Target, a bacterial DUF433 domain-containing protein: MVQPNLIIRDHEILGGTPVFAGTRVPVQTLFDYLEGGYSLQEFLDDFPTVHRDQAVGVLEQLKQMLLTQPV

Starting antibody Fv: VH: QVQLVQSGAEVKKPGSSVKVSCKASGGSFANRVLSWVRQAPGQGLEYLGEVIPKIQKTNYNKKFKGRVTITADKSTSTAYMELSSLRSEDTAVYYCARLDNDDGENGYAEQYWGQGTMVTVSS VL: DVVMTQSPLSLPVTLGQPASISCRSSQSLRLSPDDTELNWFQQRPGQSPRRLIYKVSNRDSGVPDRFSGSGSGTDFTLKISRVEAEDVGVYYCMQDLNLPATFGQGTKLEIK

Structure prediction before any mutation:
Amino acid sequence: MVQPNLIIRDHEILGGTPVFAGTRVPVQTLFDYLEGGYSLQEFLDDFPTVHRDQAVGVLEQLKQMLLTQPV
Amino acid sequence: QVQLVQSGAEVKKPGSSVKVSCKASGGSFANRVLSWVRQAPGQGLEYLGEVIPKIQKTNYNKKFKGRVTITADKSTSTAYMELSSLRSEDTAVYYCARLDNDDGENGYAEQYWGQGTMVTVSS
Amino acid sequence: DVVMTQSPLSLPVTLGQPASISCRSSQSLRLSPDDTELNWFQQRPGQSPRRLIYKVSNRDSGVPDRFSGSGSGTDFTLKISRVEAEDVGVYYCMQDLNLPATFGQGTKLEIK
């Protein structure tokens, strides 16, 4: 599977906070939403510059790390 | 349609704290960034910080060295900005604002400003 | 912090004539190829600020089309094609790409 750049760390964008590529939205915000009991769709509605494929792509990368590596 | 109404003017002594409220009506509150900006008399605009009320996520201008605390109460649609250890140079008008600029296919390029709250810090 | 430098700081203009305000940032404000995080605000005397332009060139709702923004990278311009009496006030550029968000010094527009 080809995974494009989903996350950018650039010192000139939010001080190097990991963001979804092409946005100012921290990747942490997706996890804050999910951990706060909000759906993926609610996150996407609130941050429309983030495409669904980017958010799902991050979740898929995490899933693959967990399923293919020791905890 | 959204209206932001701020609390009234305050006069404070150096070393004390002030807490300014910003009540939203006429639209959704929790899902967008609410920012605080100040303006000293005869001076320009200065960013203080922001909150996303839904997740209580805050960002602060480091210039204030932790003197600023921004909170939000979703049940009352009210944000608060507290500035502690007040100094005379903190005398300013304090504004809350919602400045959305996500203009994608269904984006939210909206803006709303509170009327401002004068805070005077004097001996 | 990103430094935003405006010129001129005082701008007397004859009614009906064009006006131009320059803004320079200490770093590139480009987020992506088509997204540069430079905004313009207007503050009329005695009023709250109002955003005129976001992402370099997009007018906010209700902003007259005599206002336009342009520029790229670190150099930006706000233009008013024909100044009207209601345009009196102070104009600020602002970046919100990097924390903290920062404003220029302001340009005071006056009718001479």
């Amino acid at each position: 599977m080809v995974q494009p750049n989903l996350i950018i760390r650039d010192h000139e964008i939010l001080g190097g906070t990991p963001v979804f590529a092409g946005t100012r939205v921290p990747v942490q915000t997706l996890f804050d939403y999910l951990e706060g009991g909000y759906s993926l769709q609610e996150f996407l509605d609130d941050f429309p510059t983030v495409h669904r494929d980017q958010a799902v792509g991050v979740l898929e990368q995490l899933k693959q790390m967990l399923l293919t590596q020791p905890v | 349609q959204v209206q932001l109404v701020q609390s009234g003017a305050e006069v404070k002594k150096p070393g004390s704290s002030v807490k300014v409220s910003c009540k939203a009506s006429g639209g959704s509150f929790a899902n967008r960034v609410l920012s605080w900006v100040r303006q000293a008399p005869g001076q320009g605009l200065e960013y203080l910080g922001e909150v996303i009320p839904k997740i209580q996520k805050t960002n602060y201008n480091k210039k204030f060295k932790g003197r600023v605390t921004i909170t939000a109460d979703k049940s009352t649609s009210t944000a608060y900005m507290e500035l502690s250890s007040l100094r005379s140079e903190d005398t300013a008008v304090y504004y809350c604002a919602r400045l959305d600029n996500d203009d994608g296919e269904n984006g939210y390029a909206e803006q709303y400003w509170g009327q401002g709250t004068m805070v005077t810090v004097s001996s | 912090d990103v430094v935003m430098t405006q010129s001129p700081l005082s701008l007397p203009v004859t009614l009906g004539q064009p006006a131009s305000i320059s803004c320079r940032s200490s770093q590139s404000l480009r987020l992506s190829p088509d997204d540069t995080e430079l905004n313009w605000f207007q503050q009329r005397p005695g009023q709250s600020p109002r955003r005129l332009i976001y992402k370099v060139s997009n007018r906010d709702s209700g902003v007259p089309d005599r206002f336009s923004g342009s520029g790229s990278g670190t150099d930006f311009t706000l233009k008013i094609s024909r100044v009207e009496a209601e345009d009196v006030g102070v104009y600020y550029c602002m970046q919100d790409l990097n924390l903290p968000a920062t404003f220029g010094q302001g340009t005071k527009l006056e009718i001479k």

The site combines target helices, carrying Asp32, Tyr33 and Asp46, with loops that include His11 to Gly15, Gly22 to Arg24, Tyr38 and Phe47 to Thr49. The binder's light chain meets the first two loop stretches, and its heavy chain covers the rest. Numbering is sequential along each chain. All structures and outcomes here are computed, and none of these binders has been made or measured.

## Mutant 1: light S32L

Light Ser32, in CDR-L1, only grazes target Gly22. What happens with a larger, hydrophobic leucine?

Prediction: The mutant scores far below the start, which remains the running best. It has no reliable modelled pose, so any reason is tentative, but leucine may suit the polar backbone here poorly.

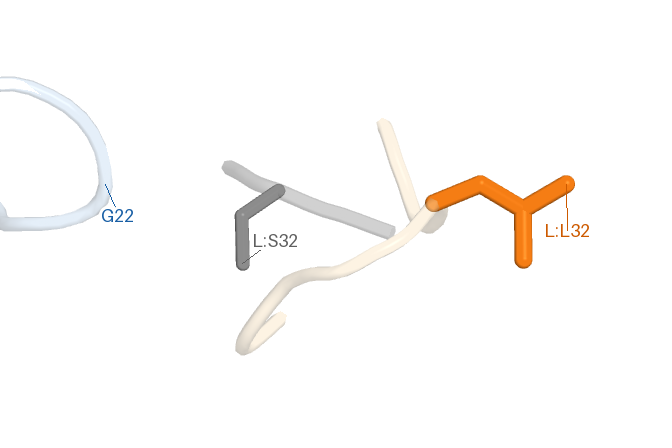
Light S32L near target Gly22, with the old side chain gray, the new one orange and the target's residues blue. Each close-up shows one of several predicted models, with close polar atoms joined by dashes; the text goes by what most predictions agree on, which may be fewer bonds.

## Mutant 2: light S32N

How does asparagine compare with the same serine, at the edge of target Gly22?

Prediction: The change is expected to help and enters the running best. Light Asn32 rests against Gly22 and hydrogen-bonds to its backbone. The amide probably supplies both the reach that serine lacks and the polarity that leucine lacks.

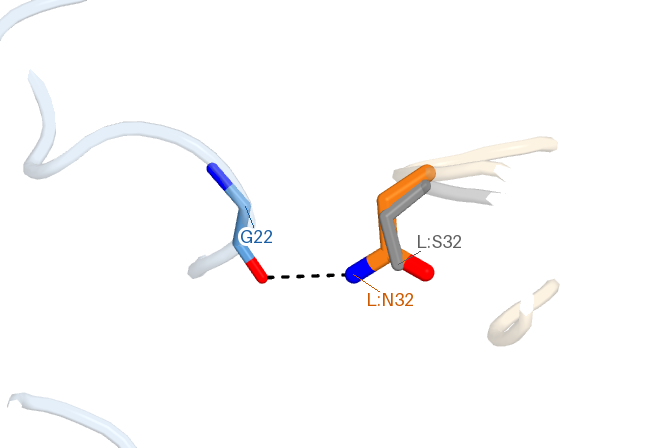
Light S32N beside target Gly22.

## Mutant 3: light S28Y

Light Ser28, also in CDR-L1, makes no lasting contact with the target. What does tyrosine do here?

Prediction: The calculation strongly disfavors it, and serine stays. No dependable pose emerges, and since serine has no steady contact to lose, the contacts leave this result unexplained.

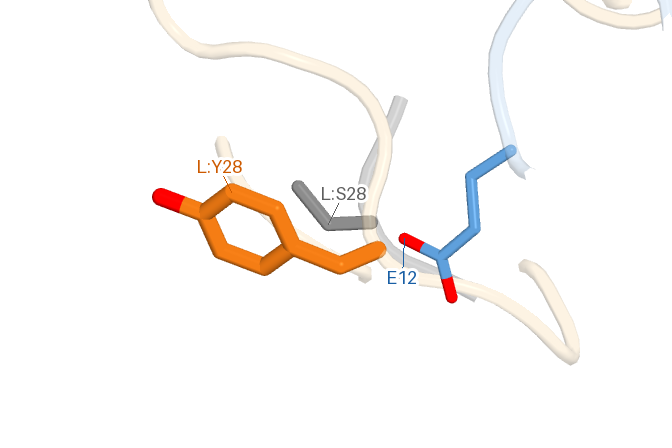
Light S28Y near target Glu12.

## Mutant 4: heavy K54Y

Heavy Lys54, in CDR-H2, lies against target Tyr33 and Tyr38, hydrogen-bonds to Tyr38 through its backbone and forms a salt bridge with Asp46. How does tyrosine fare in its place?

Prediction: This is a much poorer predicted binder, so lysine is kept. The mutant's placement is uncertain. Losing the positive charge opposite Asp46 is a likely cause, and the wide ring may also fit badly.

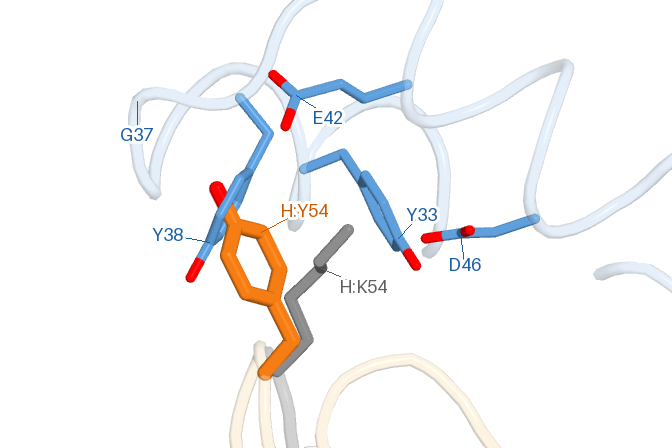
Heavy K54Y among target Tyr33, Gly37, Tyr38, Glu42 and Asp46.

## Mutant 5: light L31H

Light Leu31, in CDR-L1, nestles among target Ile13, Gly22, Thr23 and Arg24. What if it becomes histidine?

Prediction: Histidine is predicted to destabilize the complex greatly and is dropped. No binding arrangement can be assigned with confidence. A flat, polar ring probably cannot reproduce the snug hydrophobic fit of leucine.

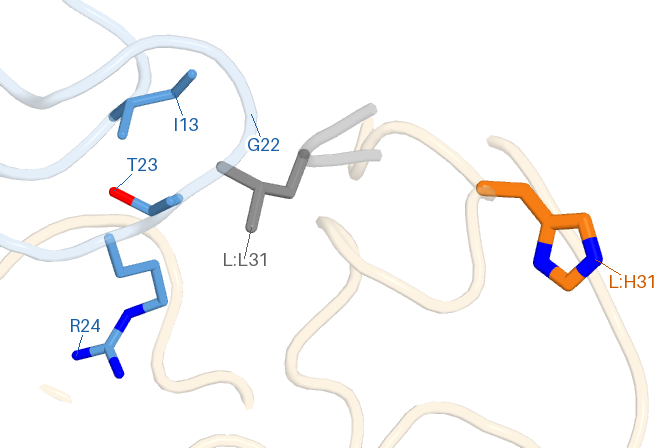
Light L31H with target Ile13, Gly22, Thr23 and Arg24.

## Mutant 6: heavy E105P

Heavy Glu105, in CDR-H3, has no steady partner on the target. What follows from a change to proline?

Prediction: The mutant is a better predicted binder and becomes the running best. Heavy Pro105 sits against target Asp46. Beyond adding this contact, it may steady the loop and relieve repulsion from the acidic target pair Asp45 and Asp46.

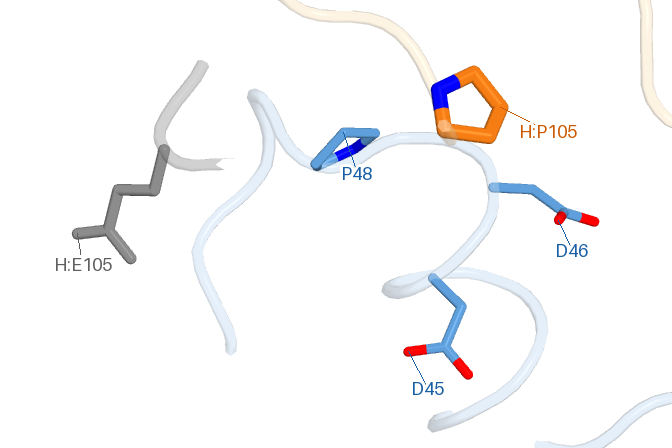
Heavy E105P near target Asp45, Asp46 and Pro48.

## Mutant 7: heavy P105D

Heavy Pro105 now touches target Asp46. How does aspartate compare?

Prediction: It scores below proline, which stays. Heavy Asp105 finds no stable contact, and heavy Asp103 loses its packing against target Thr49. A more flexible, more negative loop may pull away from this acidic surface.

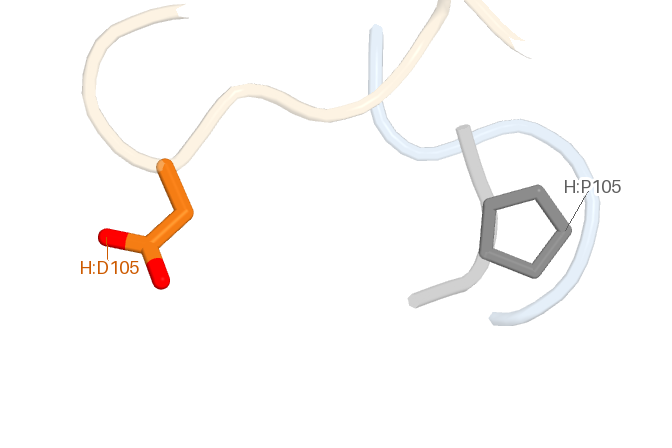
Close-up of heavy P105D.

## Mutant 8: heavy I55F

Heavy Ile55, in CDR-H2, fits against target Asp32, Tyr33 and Tyr38. What is the effect of phenylalanine?

Prediction: The change is expected to hurt badly, and isoleucine remains. The mutant has no trustworthy pose. Both residues are hydrophobic, so the likely problem is shape, with the ring too large for the space beside the target's tyrosines.

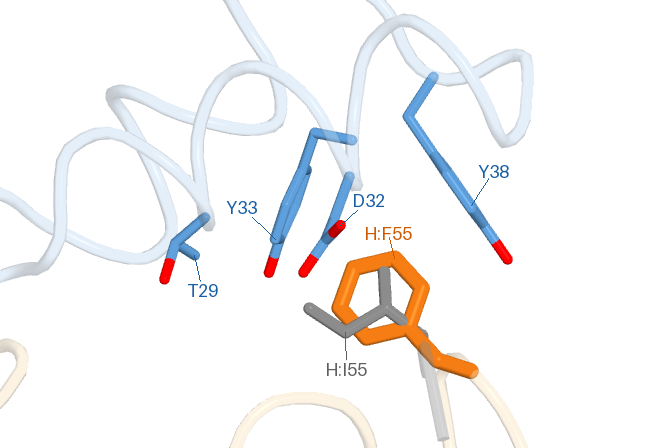
Heavy I55F with target Thr29, Asp32, Tyr33 and Tyr38.

## Mutant 9: heavy N31R

Heavy Asn31, in CDR-H1, touches target Asp46 and hydrogen-bonds to it. What does a positively charged arginine do?

Prediction: It scores about level with the running best, which keeps asparagine. Heavy Arg31 lies against Asp46 and forms a salt bridge with it, but heavy Ile52 loses contact with target Phe47. The gain and loss may cancel.

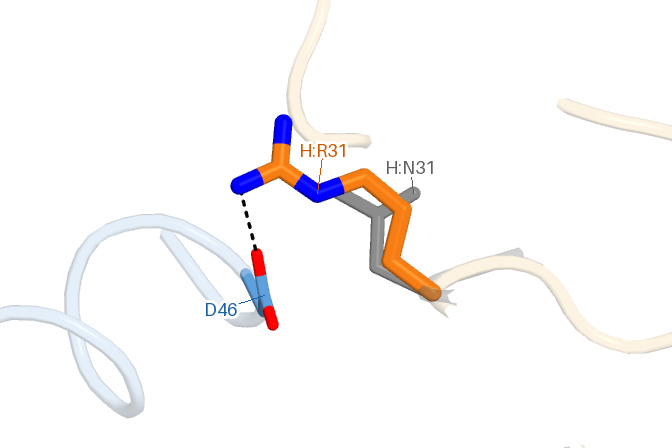
Heavy N31R beside target Asp46.

## Mutant 10: heavy K54I

Heavy Lys54 leans on target Tyr33 and Tyr38 while pairing with Asp46. How does isoleucine fare there?

Prediction: It scores far below lysine and is set aside, with no well-defined pose. Neither an aromatic nor an aliphatic replacement serves, which suggests that this position needs lysine's charge and slender reach.

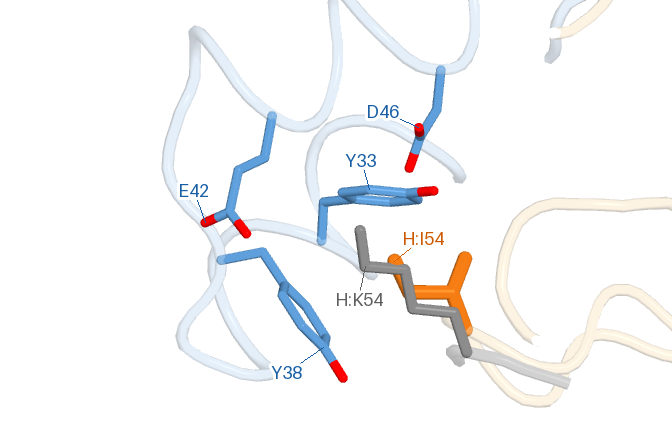
Heavy K54I among target Tyr33, Tyr38, Glu42 and Asp46.

## Mutant 11: light N98H

Light Asn98, in CDR-L3, rests on target Glu12 and hydrogen-bonds to the backbone of His11, Glu12, Leu14 and Gly15. What happens with histidine?

Prediction: The mutant is a far poorer predicted binder, so asparagine stays. Its contacts cannot be read reliably. Histidine can also form hydrogen bonds, but its ring probably cannot match the compact amide's geometry in this target loop.

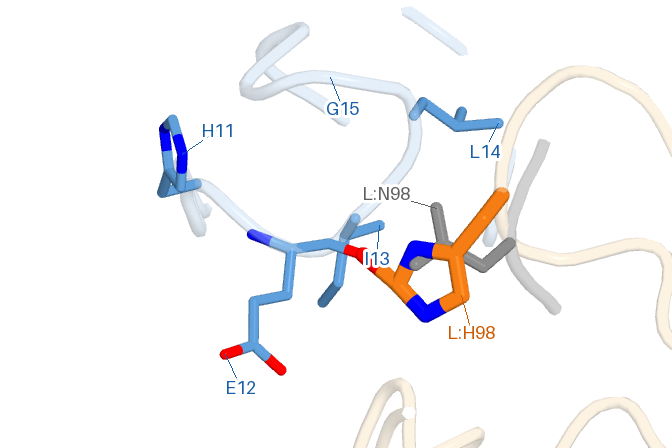
Light N98H against target His11 to Gly15.

## Mutant 12: heavy K57S

Heavy Lys57, in CDR-H2, just brushes target Thr29 and Asp32. What comes of shortening it to serine?

Prediction: The calculation favors serine, and the running best takes it on. Heavy Ser57 only skims Asp32, so the contacts do not explain the gain. A small residue may simply be easier to accommodate at this edge.

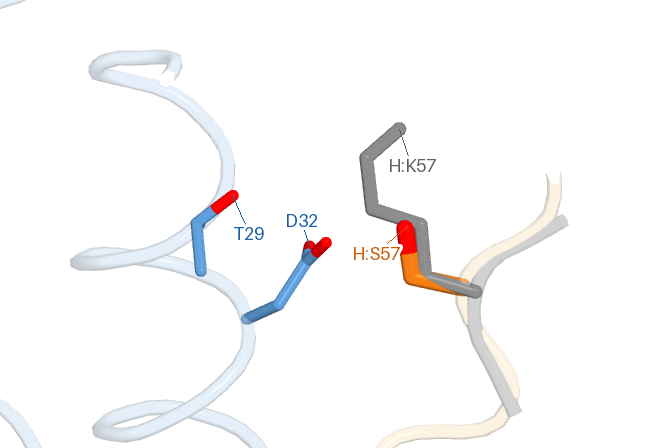
Heavy K57S near target Thr29 and Asp32.

## Mutant 13: heavy G104P

Heavy Gly104, in CDR-H3, makes faint contact with target Pro48. How does proline do at this position?

Prediction: It is expected to hurt, and glycine is retained. The contact with Pro48 stays faint and offers no explanation. The loop may need backbone angles that glycine allows and proline forbids.

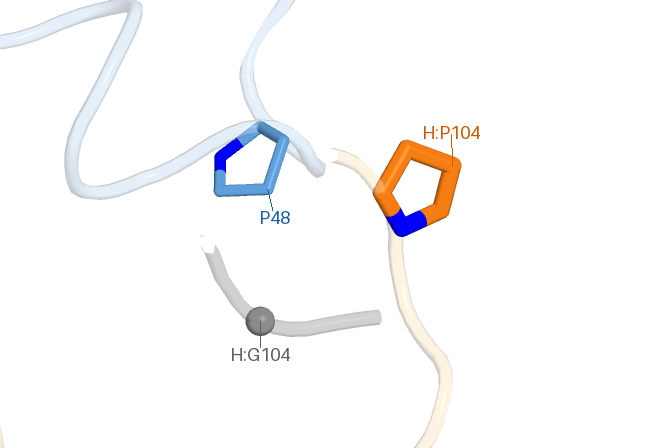
Heavy G104P beside target Pro48.

## Mutant 14: heavy P105K

What if heavy Pro105, which rests on target Asp46, becomes lysine?

Prediction: The change is predicted to destabilize the complex and is not kept. Heavy Lys105 does form a salt bridge with Asp46, but the packing contact is gone. Since proline outranks residues of either charge, its shape or rigidity probably matters more than charge alone.

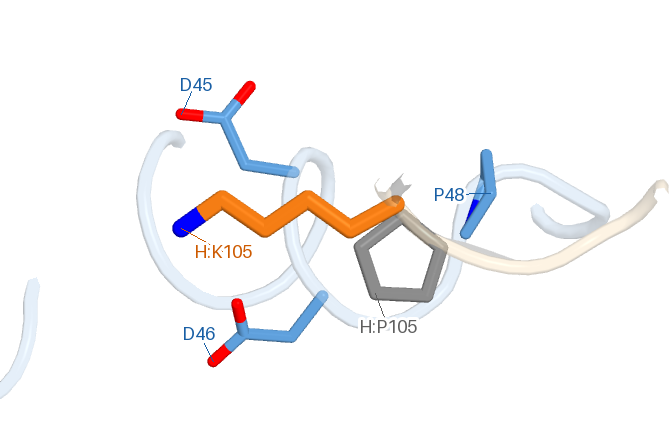
Heavy P105K near target Asp45, Asp46 and Pro48.

## Mutant 15: light L97Q

Light Leu97, in CDR-L3, presses against target Ile13 and Arg24, and its backbone hydrogen-bonds to that of Leu14. How does glutamine compare?

Prediction: Glutamine is heavily disfavored by the calculation, leaving leucine in place. No convincing pose is found. The two are similar in size, but a polar amide is probably a poor cover for Ile13 and the hydrocarbon stem of Arg24.

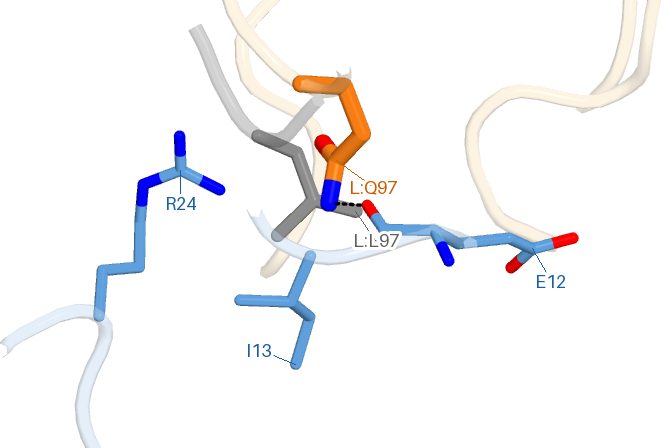
Light L97Q with target Glu12, Ile13 and Arg24.

## Mutant 16: heavy P105D

Heavy Pro105 still contacts target Asp46. What does aspartate do now that heavy Ser57 is present?

Prediction: The mutant again scores below the running best, and proline stays. Heavy Asp105 holds no steady contact, so lost packing and repulsion from the acidic patch remain plausible causes.

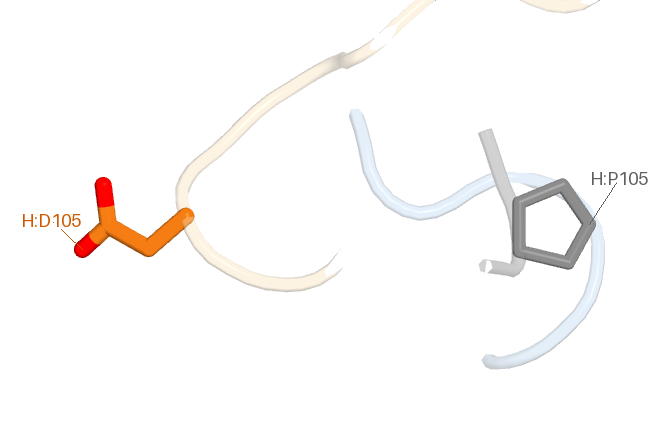
Close-up of heavy P105D.

## The overall best

The best design carries light S32N with heavy E105P and K57S. It is a far better predicted binder than the start, and its interface is modelled with confidence.

Final sequence: VH: QVQLVQSGAEVKKPGSSVKVSCKASGGSFANRVLSWVRQAPGQGLEYLGEVIPKIQSTNYNKKFKGRVTITADKSTSTAYMELSSLRSEDTAVYYCARLDNDDGPNGYAEQYWGQGTMVTVSS VL: DVVMTQSPLSLPVTLGQPASISCRSSQSLRLNPDDTELNWFQQRPGQSPRRLIYKVSNRDSGVPDRFSGSGSGTDFTLKISRVEAEDVGVYYCMQDLNLPATFGQGTKLEIK

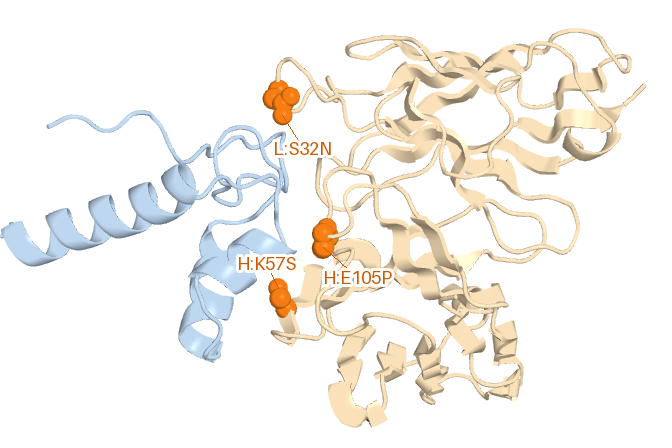
The whole final complex, with the target pale blue, the binder pale orange and the side chains that differ from the start as orange spheres.

## What this target wants

On the light chain, the predictions favor leucines at 31 and 97 against target Ile13 and Arg24, and asparagines at 32 and 98 to hydrogen-bond to the target's loop backbone. Light Glu37 and Asp96 also engage Arg24, though no mutant probes them.

On the heavy chain, they favor a long, positive Lys54 reaching target Asp46 and a branched Ile55 beside target Tyr33 and Tyr38. CDR-H3 scores best with flexible Gly104 next to rigid Pro105. Serine is preferred to lysine at 57, while position 31 accepts asparagine or arginine.

The calculation disfavors polar replacements for the two leucines, charged residues at heavy 105, uncharged ones at heavy 54, leucine at light 32, and rings at light 28, light 98 or heavy 55. A new salt bridge to target Asp46 brings no predicted gain in either mutant that makes one, perhaps because both give up a packing contact.